# Substitutions in a minibinder against an archaeal CBS domain-containing protein

The target is a CBS domain-containing protein from Archaea.

Target sequence: MQIKDIMCDDVVSVSPDASVKEAAKKMRDGNCGTVAVIEDGRLVGMLNDRQIAVNVVAGGRNPSRVQVGEVMSKRLVTSTPEMDIIDAAKIMGKHHFRRLPVVDREHHLRGIVSICDLSRPLKEYTDSVLDELIRERPTRPARFGESQTMPQWMFA

Starting binder sequence: MRRRRREMIDELEKMKRKVEKRMKLVEERMKKNHGNGHGKKHLKYALKKLKFLKKILKILLDILKSD

All structures and effects on binding here are computed, so they are plausible estimates rather than measurements.

## The interface rim and target R98

Step 1 makes the substitution H42T in the binder's second helix, where H42 has no lasting contact with the target. Predicted binding stays put, and the starting design remains the parent, the design on which further substitutions are made. T42 finds no partner either, which probably explains the tie.

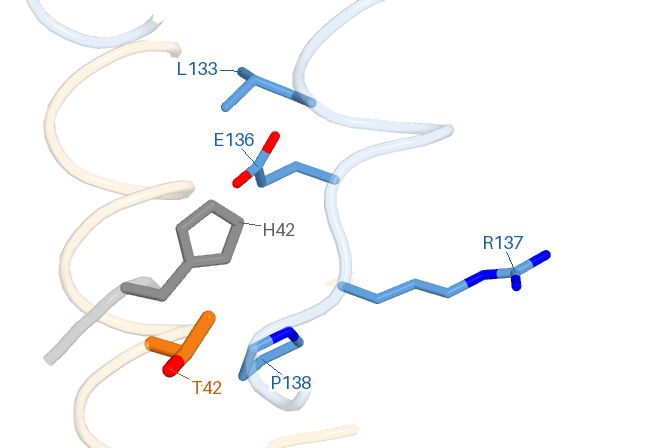
H42T near target L133, E136 and R137, with the old side chain gray, the new one orange and target residues blue. Here and below, any dashes link polar atoms that lie close in one sampled model; only those that persist from model to model count as bonds in the text.

Step 2 makes R5E in the first helix, where R5 sits close to another positive side chain, target R98. The binder with R5E is a stronger predicted hit and becomes the parent. E5 forms a salt bridge with R98, so the gain likely comes from turning a repulsion into an attraction.

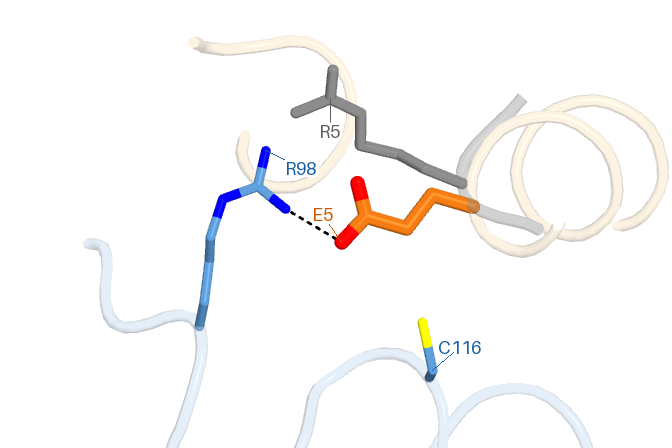
R5E beside target R98 and C116.

## The contact with target Y125, T126 and V129

Step 3 combines N33M in the loop with L53Q and I59M in the second helix. N33 has no regular partner, L53 rests against target Y125, T126 and V129, and I59 grazes target A89 and G93. The verdict is strongly destabilizing for predicted binding, and the set is dropped. The binder can no longer be placed reliably, so its new contacts are unknown. A polar amide in the largely nonpolar site of L53 is a plausible cause, though the three substitutions are not tested separately.

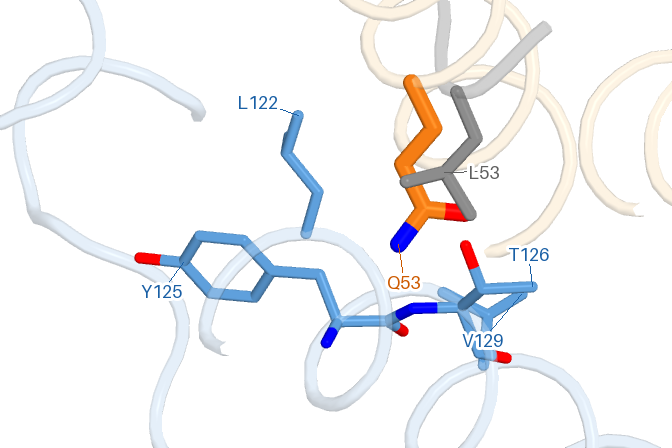
L53Q among target L122, Y125, T126 and V129.

## The periphery, from first helix to loop

Step 4 tries L25M at a first-helix position that does not consistently reach the target. Introduced into the parent, it produces no net change in modelled binding and is not kept. Methionine is more flexible than leucine, but it gains no steady contact.

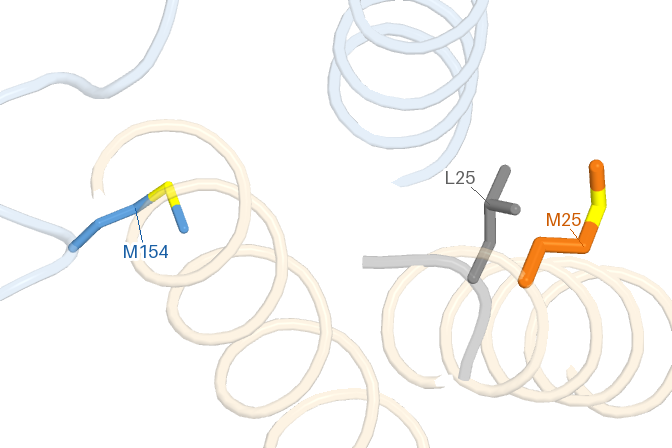
L25M with target M154.

Step 5 turns to R29E. R29 lies against the like-charged target R137 in the starting design, but holds no steady contact in the current parent. The substitution doesn't change predicted binding, and the parent stands. E29 forms no salt bridge, suggesting that a charge reversal needs a well-placed partner to pay off.

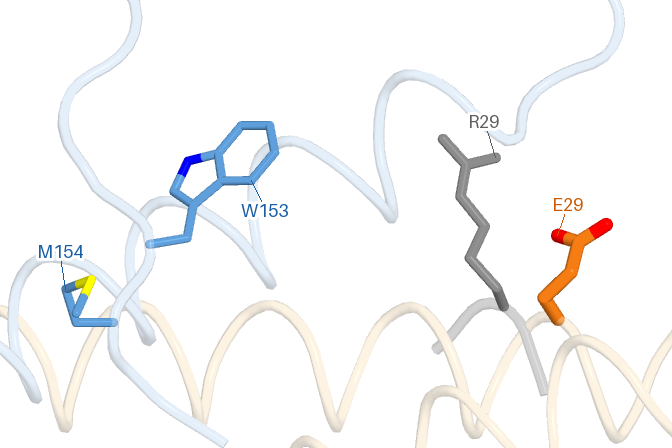
R29E with target W153 and M154.

Step 6 makes N36Q at a loop position free of lasting target contacts. Computed binding holds level, so N36 stays. Glutamine carries the same amide one carbon farther out and still engages nothing.

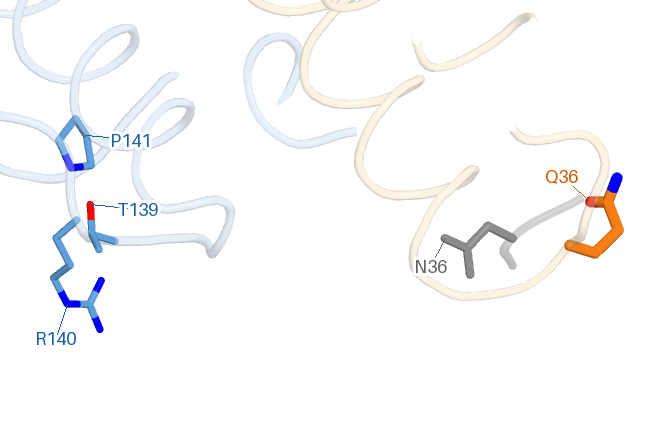
N36Q with target T139, R140 and P141.

Step 7 makes V26I in the first helix, where V26 has no settled partner on the target. This binder is a comparable predicted hit to the parent and is set aside. The added methyl group apparently finds no target surface to cover.

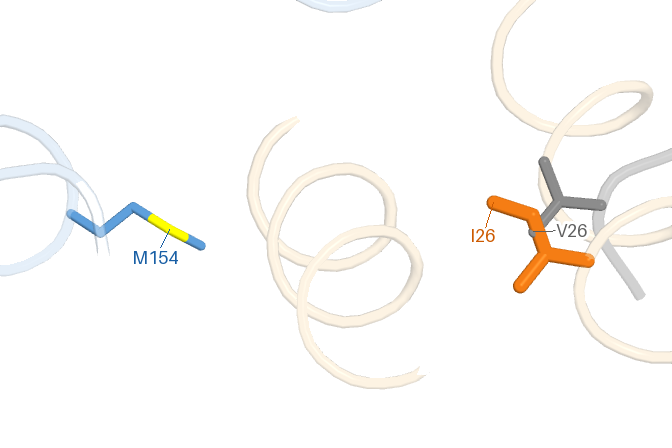
V26I with target M154.

## The second helix and the patches at target G93, L122 and L130

Step 8 makes I59V, shortening a side chain that only brushes target A89 and G93. The change is computed to be neutral for binding and is not carried forward. V59 settles against G93, while binder I56 loses its contact with target L122, and the two shifts may cancel.

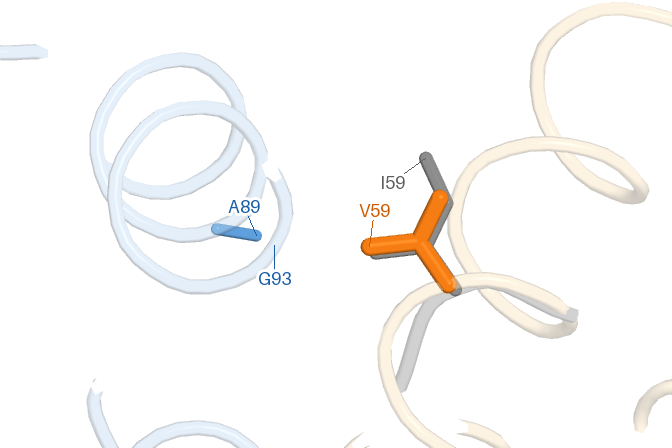
I59V beside target A89 and G93.

Step 9 tries Y45F in the second helix, where Y45 makes no persistent target contact. It produces neither gain nor loss in predicted binding, and Y45 stays. F45 is equally unengaged, so the hydroxyl seems to matter little to the interface.

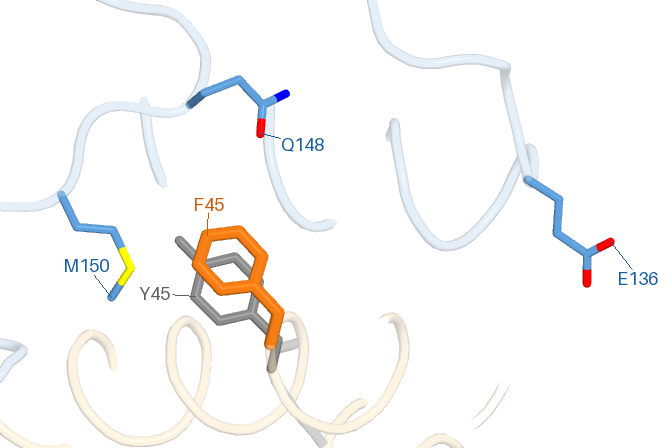
Y45F with target E136, Q148 and M150.

Step 10 brings together R4P and R29L in the first helix and L60I in the second. R4 skims target C116, R29 has no steady partner, and L60 leans on target L122. The set leaves modelled binding about the same and is not adopted. P4 and L29 hold no contacts, while I60 reaches both target I115 and L122. Isoleucine preserves nonpolar bulk at position 60, and proline, usually a helix breaker, may be tolerated because it falls in the helix's opening turn.

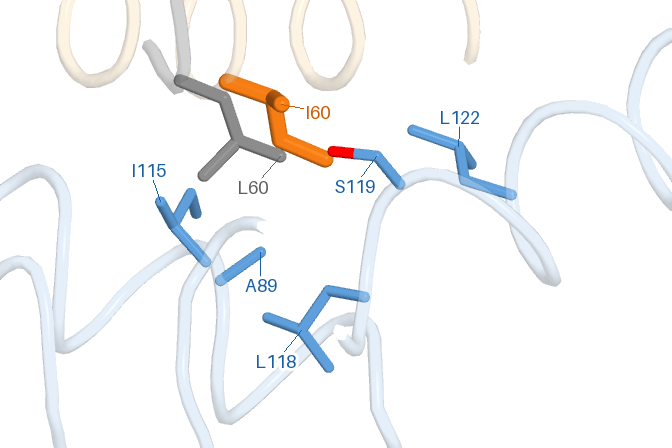
L60I among target A89, I115, L118 and L122.

Step 11 combines R22K, H42V and L60D. In the parent, first-helix R22 lies against target L130, H42 just reaches target E136, and L60 meets target L122. Predicted binding goes down, and the parent is retained. No dependable placement emerges from which to read new contacts. Burying a charged aspartate against L122 would be costly and is the likeliest cause, but R22K and H42V may contribute.

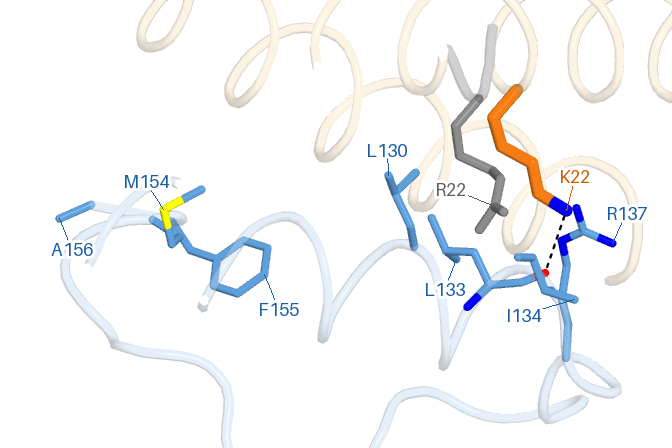
R22K with target L130, L133, I134 and R137.

Step 12 makes K18D in the first helix, N36R in the loop and G39S in the second helix. Of the old residues, only K18 has a steady contact, with target L130. The variant is a comparable hit in the prediction and is not kept. The shorter D18 only grazes L130, and R36 and S39 gain no partners. Close contact from position 18 thus seems dispensable, at least in this combination.

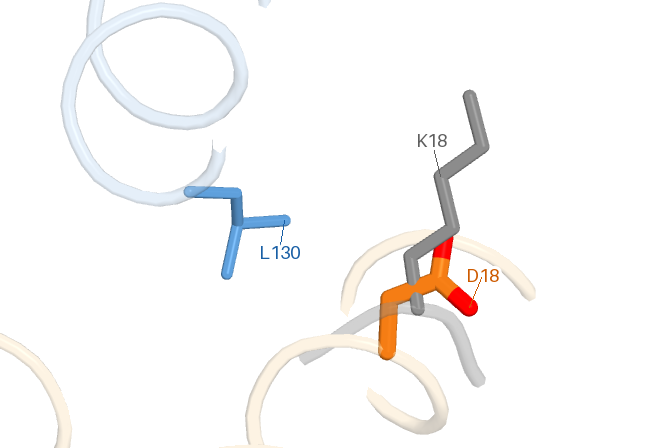
K18D beside target L130.

Step 13 makes I59Q, replacing the isoleucine that lightly touches target A89 and G93. The verdict is strongly stabilizing for predicted binding, and this variant becomes the parent. Q59 lies against G93, and contacts shift elsewhere: binder M8 gains target L118, binder M15 gains target L122 as binder I56 loses it, and binder I63 trades target M92 for H96. Contact with G93 alone is unlikely to explain the gain, since valine makes it too. A longer side chain with a polar tip may suit this spot better and let both helices settle differently.

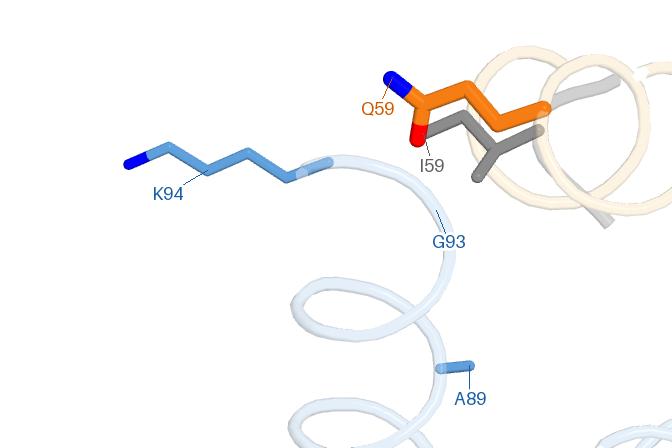
I59Q beside target A89, G93 and K94.

## Along the target helix from I115 to I134

Step 14 tries M8H in the first helix, where M8 nestles among target I115, C116, L118 and S119. Introduced into the parent, it produces no net change in computed binding, so M8 stays. H8 keeps C116 and S119 and hydrogen-bonds to the serine, but gives up I115 and L118. Binder E11 also gains contact with target K123. The new interactions may roughly repay the lost hydrophobic packing.

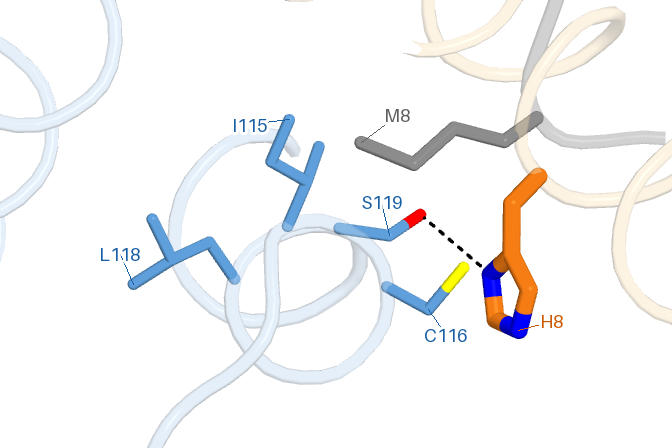
M8H among target I115, C116, L118 and S119.

Step 15 takes up L57I, at a second-helix position with no regular target contact. It makes no clear difference to predicted binding and is left behind. I57 just brushes target T126, probably too lightly to matter.

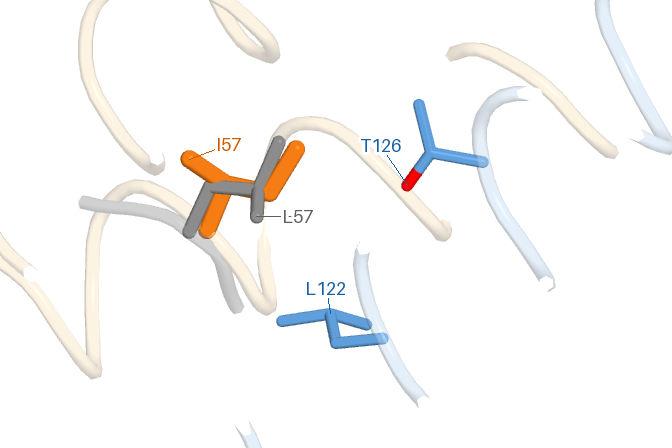
L57I with target L122 and T126.

Step 16 combines K32E at the end of the first helix with A46Q and I56L in the second. K32 has no steady partner, A46 touches target L133, and I56 sits against target A89 and K90. Predicted binding goes up, and all three pass into the new parent. E32 stays unengaged, Q46 still meets L133, and L56 keeps only A89. These contacts do not explain the gain. Leucine favors a helix more than isoleucine does, and glutamate trims the binder's positive charge, but no single substitution can be credited.

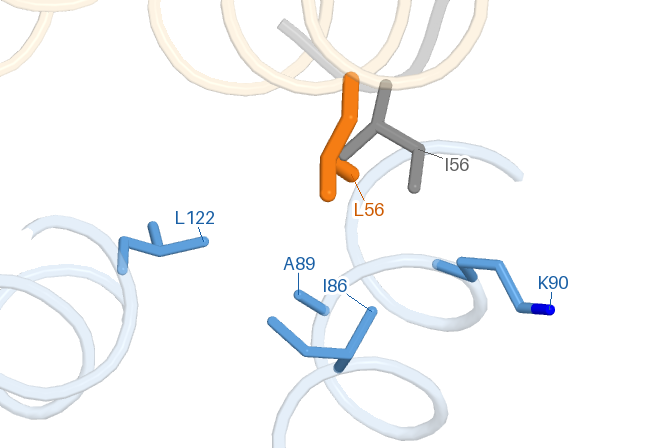
I56L among target I86, A89, K90 and L122.

Step 17 makes K18Y, V19Q and K21V in the first helix. K18 rests on target L130, V19 skims target T126, and K21 has no lasting contact. This binder is a far weaker predicted hit than the parent and is discarded. Y18 still meets L130, while Q19 and V21 have no steady partners. Binder R22 loses its hydrogen bond to the backbone of target L130, and binder L53 loses target V129. The bulky ring or the polar Q19 may shift the helices against the target, though their effects cannot be separated.

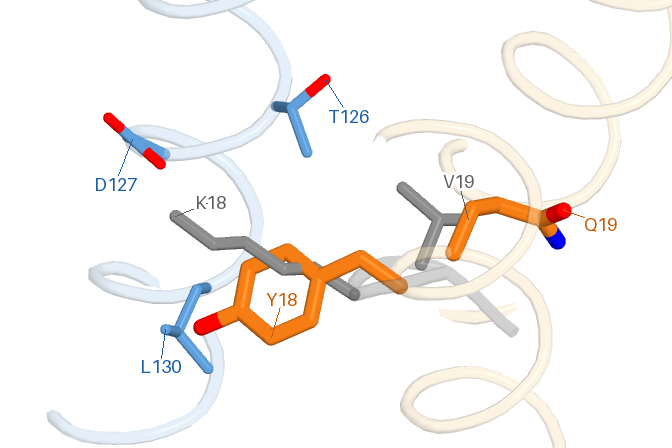
K18Y and V19Q with target T126, D127 and L130.

## The whole interface

The best design overall comes from step 16. It carries R5E, K32E, A46Q, I56L and Q59 in place of I59, has a confidently modelled interface, and is predicted to bind far better than the start.

Final binder sequence: MRRREREMIDELEKMKRKVEKRMKLVEERMKENHGNGHGKKHLKYQLKKLKFLKKLLKQLLDILKSD

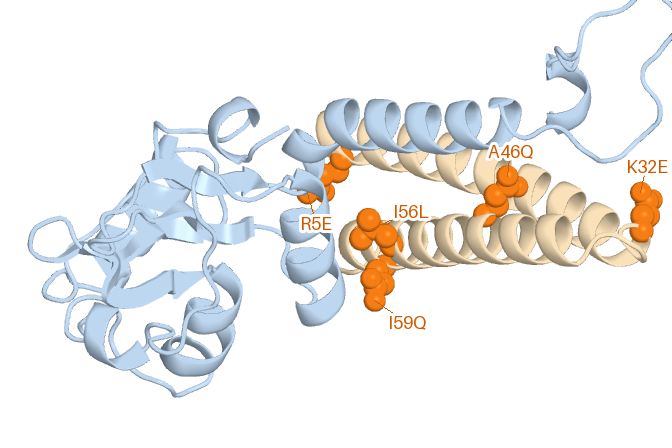
The final complex, with the target pale blue, the binder pale orange and side chains that differ from the start as orange spheres.

The predictions favor a largely nonpolar face along the target helix from I115 to I134. Binder M8, I63 and L64 gather around target I115, binder M15 and L53 cover the stretch from target L122 to V129, and binder Q46 and L50 meet target L133. Binder F52 and L56 supply hydrophobic side chains for target I86, A89 and K90.

Around this face, they favor well-placed polar residues. The clearest cases, each tested alone, are glutamate at binder position 5 opposite target R98 and glutamine at position 59 against target G93. The final model also shows salt bridges from binder R4 and K49 to target D117 and E132 respectively, and a hydrogen bond from binder R22 to the backbone of target L130.

The predictions disfavor a positive charge facing target R98. On weaker evidence from combined substitutions, they also argue against a polar residue at binder position 53, a charge at 60, and the joint change K18Y, V19Q and K21V. Single substitutions at positions without steady target contact leave predicted binding about where it is.